Q: The target is bacterial small ribosomal subunit protein bS16: MVKIRLKRMGKKRKPFYHVVVADARTARDGKIIDKVGTYDPMTTPSTINIDLEKVTTWIKNGAKPTETAKKLIDIAEKAGK

The starting binder is a nanobody, numbered sequentially along its chain: QVQLQESGGGLVQPGGSLRLSCAASGRTSGYVYMGWFRQAPGKGREFVASIDEITDYPDYTDSVKGRFTISRDNAKNTMYLQMNNLKPEDTATYYCARERPRVIGSPSSSPDHWGQGTQVTVSS

A model of the two together, with the target as the first chain:
């Protein structure tokens, strides 16, 4: 099963996240299949960058977003409208 | 619109503890942060603590690290600030706030929403 999830990047106490597509059976530090965005919680305000075209395609192809990834995707979709 | 209501302030002695609550009601979608700010008389409002609702990552200003703990209860739409080992310099009106994120590729138009404040006084 393929998931869309957050992968923590950045330094200690300076989190930055990639929104990635990965196989659910691999470890969370395992290889990613694609990168579809970023989330920076350290900016004021927090910054969401989601490639909605890529995300839509992956979901149509059976990828399942985690709860946290879905929240970011939903926010980005509503802001685009 | 979101409405925010703080509670849990009061008068305590140095070294004491208080737990602040911030209950959110109304429209709560589209936000990713809840935070606490404080304002002492004659000073500007300063950041105290926040929690990222996406990742549950907390952040604290340096002067409260190790003494304050932020948490939230999603079922109750409530954020908490546990304040331990309180000091006279913690005396202030404490405000909770929510901020909308910036979405790249879209106009940012999210105003901050603030509660009315709860007074914390640390005095012997």
């Amino acid at each position: 099963m393929v998931k869309i999830r957050l992968k923590r990047m950045g330094k200690k106490r300076k989190p930055f996240y990639h929104v990635v597509v990965a196989d659910a059976r691999t470890a969370r530090d395992g290889k990613i299949i694609d990168k579809v965005g970023t989330y920076d919680p350290m900016t004021t305000p927090s910054t969401i960058n989601i490639d909605l075209e890529k995300v839509t395609t992956w979901i149509k192809n059976g990828a399942k977003p985690t709860e946290t990834a879905k929240k970011l995707i939903d926010i980005a979709e509503k802001a685009g409208k | 619109q979101v409405q925010l209501q703080e509670s849990g302030g009061g008068l305590v002695q140095p070294g004491g503890s208080l737990r602040l609550s911030c209950a959110a009601s109304g429209r709560t979608s589209g936000y990713v942060y809840m935070g606490w700010f404080r304002q002492a008389p004659g000073k500007g409002r300063e950041f105290v603590a926040s929690i990222d609702e996406i990742t549950d990552y907390p952040d604290y200003t340096d002067s409260v690290k190790g003494r304050f703990t932020i948490s939230r209860d999603n079922a109750k739409n409530t954020m908490y600030l546990q304040m331990n080992n309180l000091k006279p310099e913690d005396t202030a009106t404490y405000y909770c706030a929510r901020e909308r994120p910036r979405v790249i590729g879209s106009p940012s138009s999210s105003p901050d929403h603030w509660g009315q404040g709860t007074q914390v006084t640390v005095s012997s």

Where do they meet?

A: The binder's CDR1 and CDR2 loops sit by target Tyr39, Pro41 and helical Lys71. CDR3 runs along target Ser46 to Asn49 and reaches helical Ala76 and Ala79. All structures and binding outcomes here are computed, not measured.

Q: Binder Tyr33 in CDR1 packs against and hydrogen-bonds to target Pro41 and Ser46. Ile54 in CDR2 contacts target Tyr39, Lys71 and Leu72. Is Y33R+I54Y predicted to strengthen or weaken binding?

A: Predicted to weaken it, so the starting design stays. No reliable pose emerges. Losing the ring at 33 or crowding 54 could each be responsible.

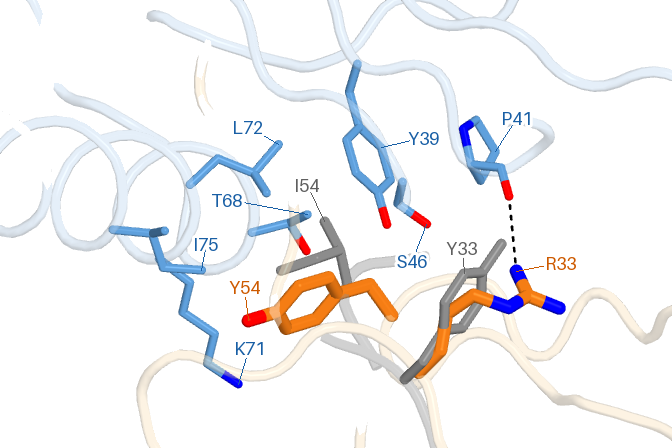
Y33R+I54Y near target Tyr39, Pro41 and Lys71, with old side chains gray, new ones orange and target residues blue. Here and below, any dashes link polar atoms that lie close in one sampled model; only those that persist from model to model count as bonds in the text.

Q: Binder Ser106 in CDR3 rests on target Ala79 and hydrogen-bonds to its backbone. I only want predicted improvements. Does S106E qualify?

A: It doesn't; predicted binding is flat. The mutant's placement is uncertain, so its contacts cannot explain why.

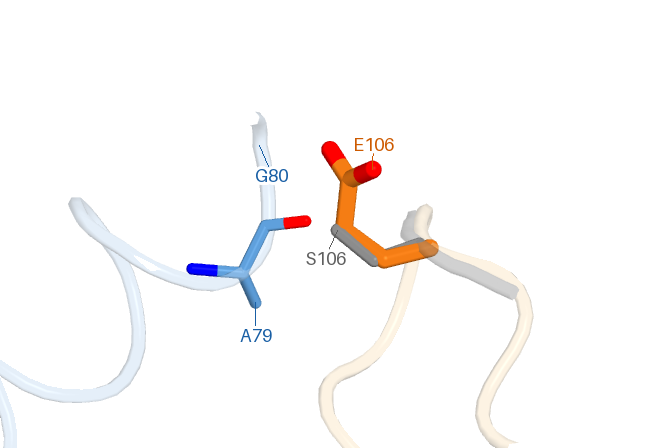
S106E beside target Ala79 and Gly80.

Q: Binder Thr55 in CDR2 lies against target Tyr17. Does T55S weaken or strengthen the modelled association?

A: It does neither. Serine still reaches Tyr17, and binder Val32 now meets target Tyr39. Threonine's methyl seems dispensable.

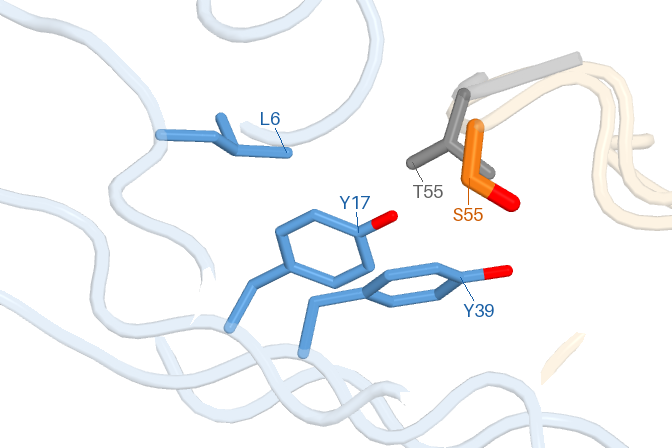
T55S with target Tyr17 and Tyr39.

Q: Binder Pro101 in CDR3 sits on target Ser46 and Ile48. In the model, does P101T tighten or loosen the complex?

A: It loosens the complex, leaving no dependable pose. Proline restricts the backbone and may hold this loop in shape.

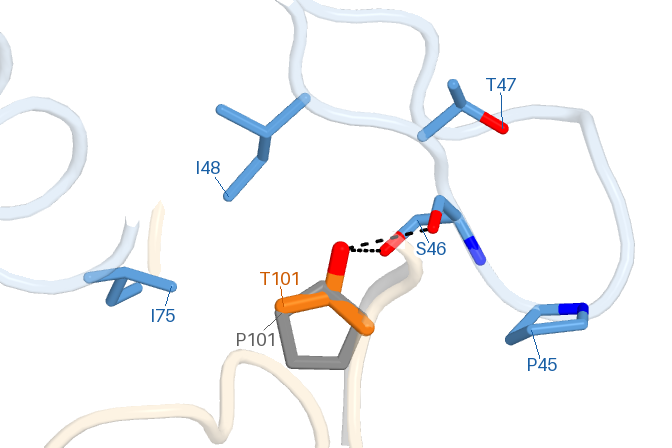
P101T near target Ser46 and Ile48.

Q: Binder Glu99 in CDR3 only grazes target Thr44 and Pro45. What would you expect from E99R?

A: Expect much stronger binding; this becomes the best design so far. Arginine merely brushes Thr44, so direct contacts don't explain the gain. The charge reversal might favor a better loop conformation.

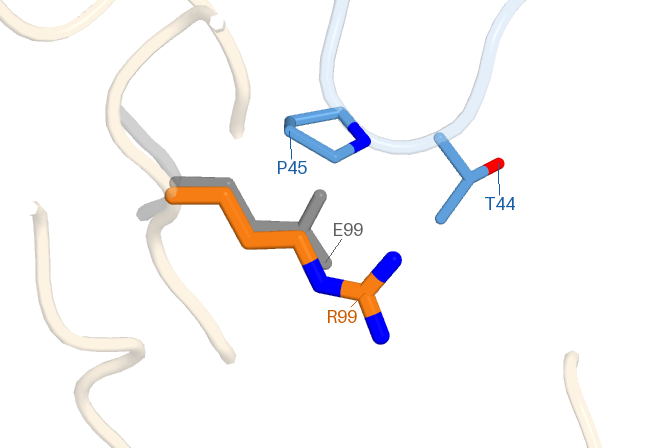
E99R beside target Thr44 and Pro45.

Q: Binder Arg102 in CDR3 forms backbone hydrogen bonds with target Ser46 and Ile48. Is R102K predicted to strengthen or weaken binding?

A: Neither; predicted binding stays about the same, and the edit is set aside. Those bonds persist, probably because they don't involve the side chain.

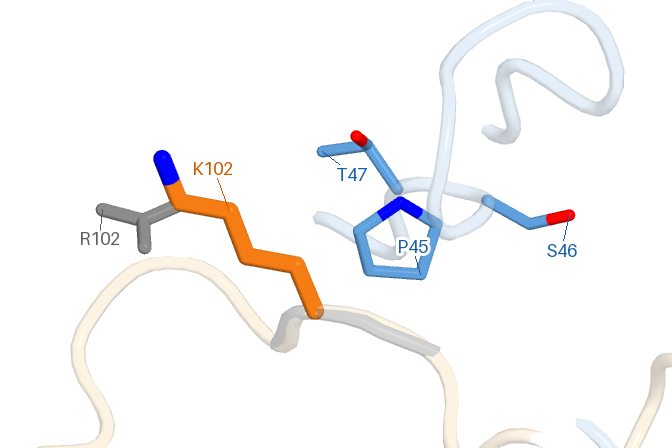
R102K by target Ser46 and Thr47.

Q: Binder Asp52 in CDR2 hydrogen-bonds to target Tyr39 and packs against it and Pro41. Does D52W qualify as a predicted improvement?

A: It doesn't; predicted binding drops sharply, with no trustworthy pose. Tryptophan is probably too bulky and cannot accept a hydrogen bond as aspartate does.

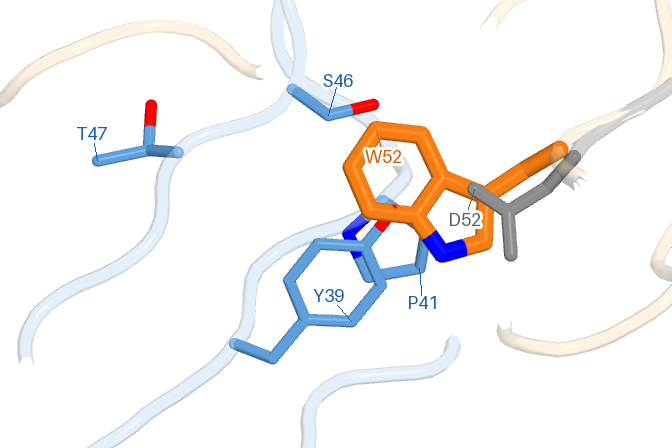
D52W laid onto the earlier design's pose, near target Tyr39 and Pro41.

Q: Binder Val103 in CDR3 nestles against target Ala76 and Ala79. Does V103L weaken or strengthen the predicted association?

A: It weakens it. Leucine keeps those contacts and adds target Ile75, but this patch of helix seems to fit compact valine better.

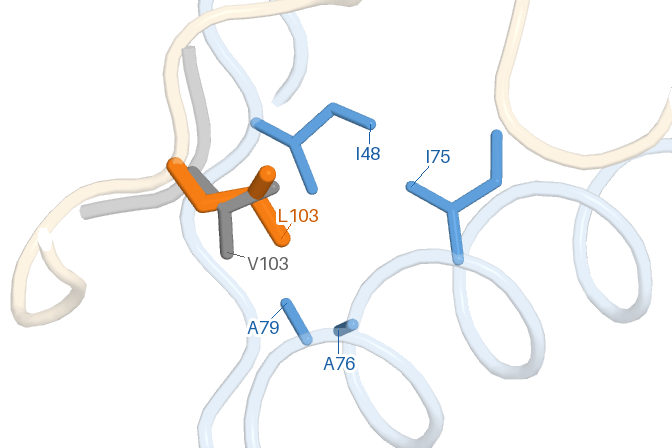
V103L with target Ile75, Ala76 and Ala79.

Q: Binder Pro101 still rests on target Ser46 and Ile48. Does P101Y tighten or loosen the modelled complex?

A: It loosens it, although tyrosine also reaches target Tyr39 and Ile75. The extra contact apparently cannot replace proline's rigidity.

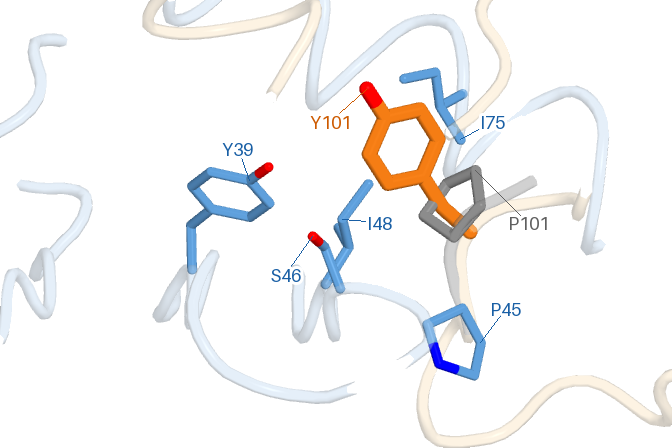
P101Y among target Tyr39, Ser46, Ile48 and Ile75.

Q: Binder Ile104 in CDR3 touches target Thr47 and Asn49 and bonds backbone to backbone with Ile48. What would you expect from I104E?

A: Expect roughly unchanged binding, so it isn't kept. Glutamate preserves those interactions, though binder Pro101 leaves target Ser46. The backbone bond probably matters more here than a hydrophobic side chain.

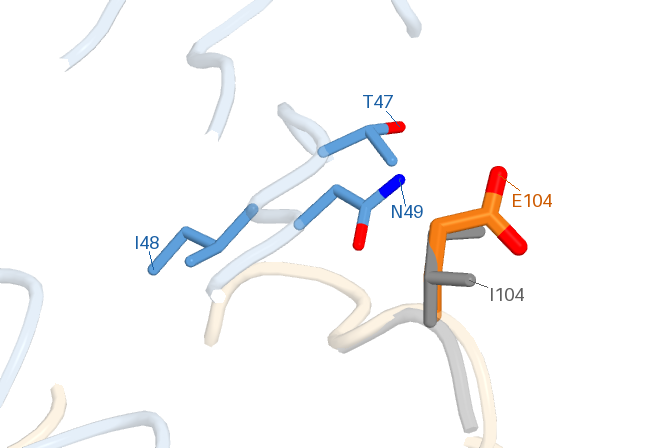
I104E along target Thr47, Ile48 and Asn49.

Q: Binder Ile104 has those same partners, while Ser108 in CDR3 has no lasting target contact. Is I104V+S108R predicted to strengthen or weaken binding?

A: Predicted to strengthen it, making this the best design so far. Valine keeps target Ile48 and Asn49 but loses Thr47, and arginine finds no steady partner. The contacts don't explain the gain, and neither edit can be credited alone.

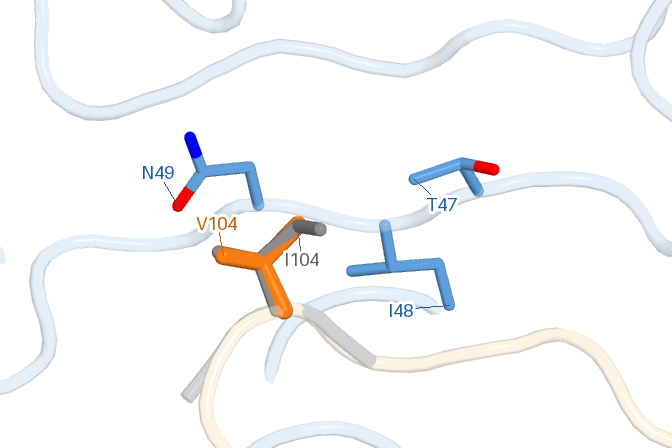
I104V along target Thr47, Ile48 and Asn49.

Q: Target Lys71 hydrogen-bonds to the backbone of binder Tyr31 in CDR1 and forms a salt bridge with binder Glu53 in CDR2. Does Y31L+E53D qualify as a predicted gain?

A: It doesn't; predicted binding is flat. Leucine loses steady contact, while aspartate keeps the salt bridge, suggesting either acid can serve. Binder Ser106 gains packing on target Ala79, and binder Pro101 slips off target Ser46.

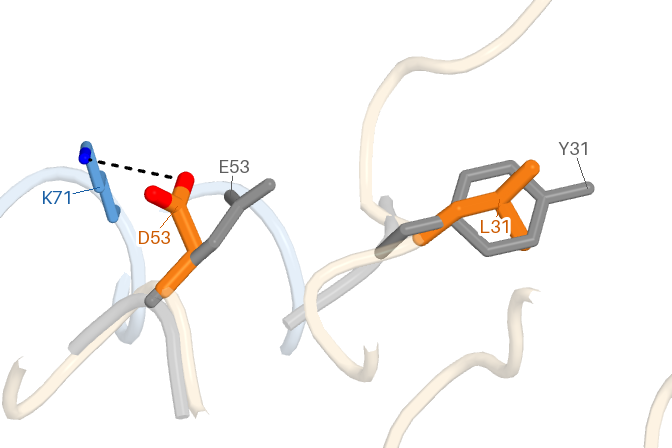
Y31L+E53D with target Lys71.

Q: Binder Gly30 in CDR1 skims target Ile75. Binder Ile54 contacts target Tyr39, Lys71 and Leu72; binder Thr55 meets target Tyr17 and Tyr39; and binder Arg102 pairs with the target backbone. Does G30L+I54L+T55I+R102K weaken or strengthen the modelled association?

A: It strengthens it, giving a new best design so far. Leu30 packs against target Lys78, Leu54 adds target Thr68, and Ile55 covers target Pro15, Tyr17 and Pro41. Lys102 keeps the backbone bonds, and binder Arg99 settles on target Pro45. Broader hydrophobic packing is a plausible cause, since R102K alone was neutral, but the other edits aren't separated.

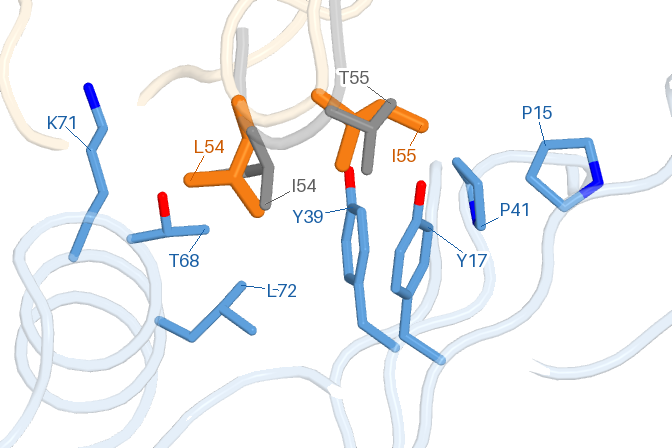
I54L and T55I with target Pro15, Tyr17, Tyr39, Pro41 and Thr68.

Q: Binder Asp112 in CDR3 makes no consistent target contact. In the model, does D112L tighten or loosen the complex?

A: It tightens the complex and is carried forward. Leucine has no steady partner either, but binder Ser110 now packs against target Pro45, suggesting an indirect effect on the loop.

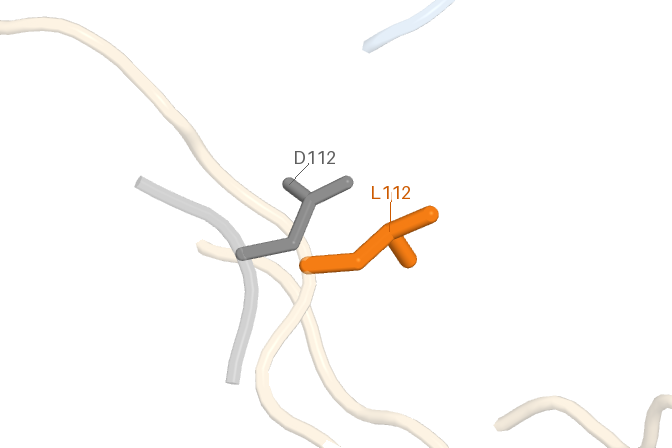
D112L, with no target residue close enough to be drawn.

Q: Binder Pro101 now lies against target Ile48 and Ile75. What would you expect from P101I?

A: Expect much weaker binding. Isoleucine adds target Tyr39 and Ser46, but binder Tyr31 and Glu53 lose their bonds to target Lys71, and binder Leu30 moves from target Lys78 to Ile75. Removing proline seems to unsettle the wider interface.

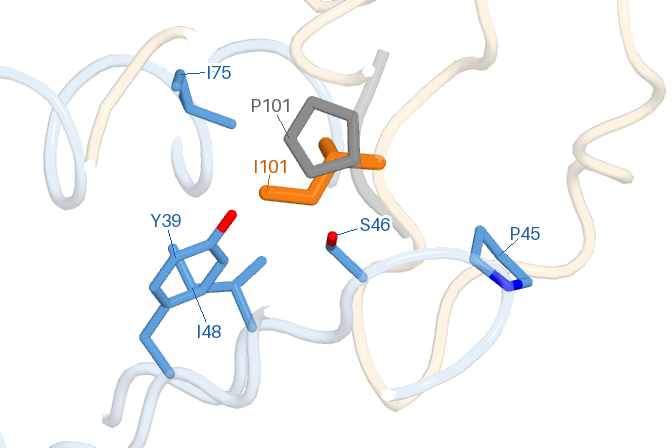
P101I among target Tyr39, Ser46, Ile48 and Ile75.

Q: Binder Ile55 touches target Tyr17 and Pro41, and binder Val103 touches target Ala76 and Ala79. Is I55V+V103T predicted to strengthen or weaken binding?

A: Predicted to weaken it, though both positions keep their partners. Valine offers less hydrophobic surface, and threonine brings a hydroxyl to a nonpolar patch; either could be the cost.

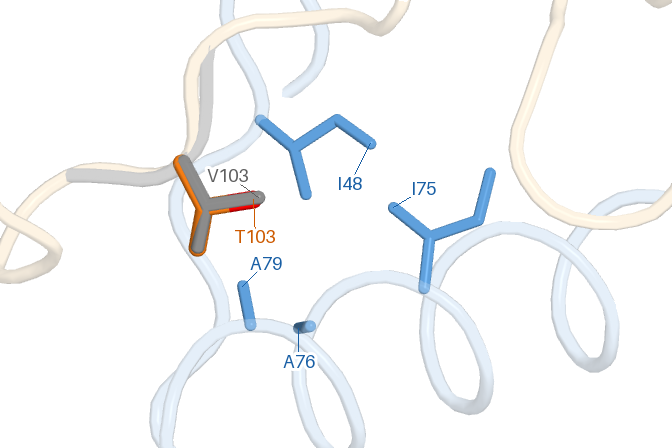
V103T near target Ala76 and Ala79.

Q: Binder Ser29 in CDR1 lightly touches target Lys71 and Ile75, and binder Asp52 bonds to target Tyr39. Binder Tyr57 in CDR2 packs on target Pro15 and Met42 and hydrogen-bonds to Arg13's backbone. Binder Ser106 bonds to target Ala79. Does S29D+D52W+Y57I+S106T qualify as a predicted improvement?

A: It doesn't; predicted binding falls steeply. Asp29 gains a salt bridge to target Lys78, but Trp52 trades target Tyr39 for Pro15 and Met42. Ile57 only grazes target Tyr17, and Thr106 loses the hydrogen bond. D52W is a likely contributor, having been so costly alone.

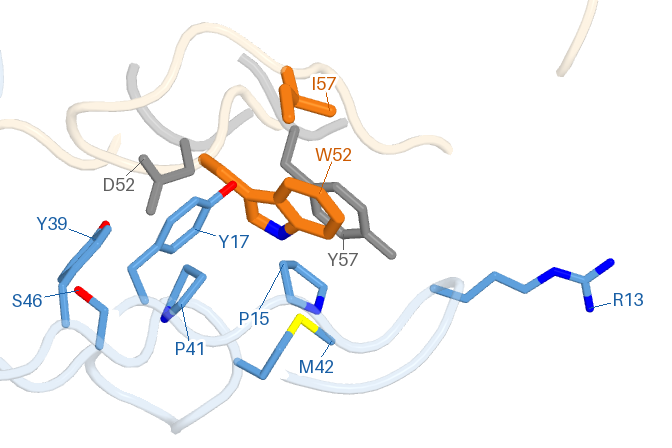
D52W and Y57I near target Arg13, Pro15, Tyr39 and Met42.

Q: Which design is best overall?

A: The one carrying G30L+I54L+T55I+E99R+R102K+I104V+S108R+D112L, predicted to bind far better than the start, with a confidently modelled interface: QVQLQESGGGLVQPGGSLRLSCAASGRTSLYVYMGWFRQAPGKGREFVASIDELIDYPDYTDSVKGRFTISRDNAKNTMYLQMNNLKPEDTATYYCARRRPKVVGSPRSSPLHWGQGTQVTVSS

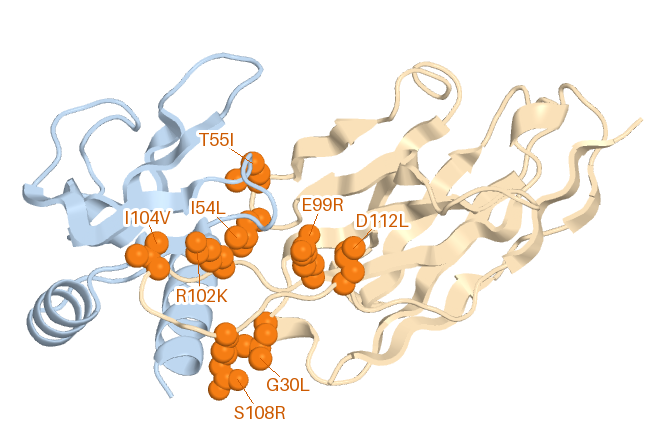
The whole final complex, target pale blue and binder pale orange, with side chains that differ from the start as orange spheres.

Q: What does this target want from a binder?

A: The predictions favor a CDR3 that pairs with the backbone of target Ser46 and Ile48 through binder positions 102 and 104, where side chains can vary. They favor proline at 101 and compact valine at 103 against the target's helical alanines. Arginine at 99 and leucine at 112 help, perhaps indirectly.

In CDR2, they favor aspartate at 52 for target Tyr39 and an acid at 53 for target Lys71. Aliphatic side chains at 54 and 55, and at 30 in CDR1, are favored as a group. The best design also keeps the hydrogen bonds of binder Tyr31, Tyr57 and Ser106.

The predictions argue against replacing binder Pro101, putting tryptophan at 52 or lengthening 103 to leucine, even when the new side chain touches more of the target.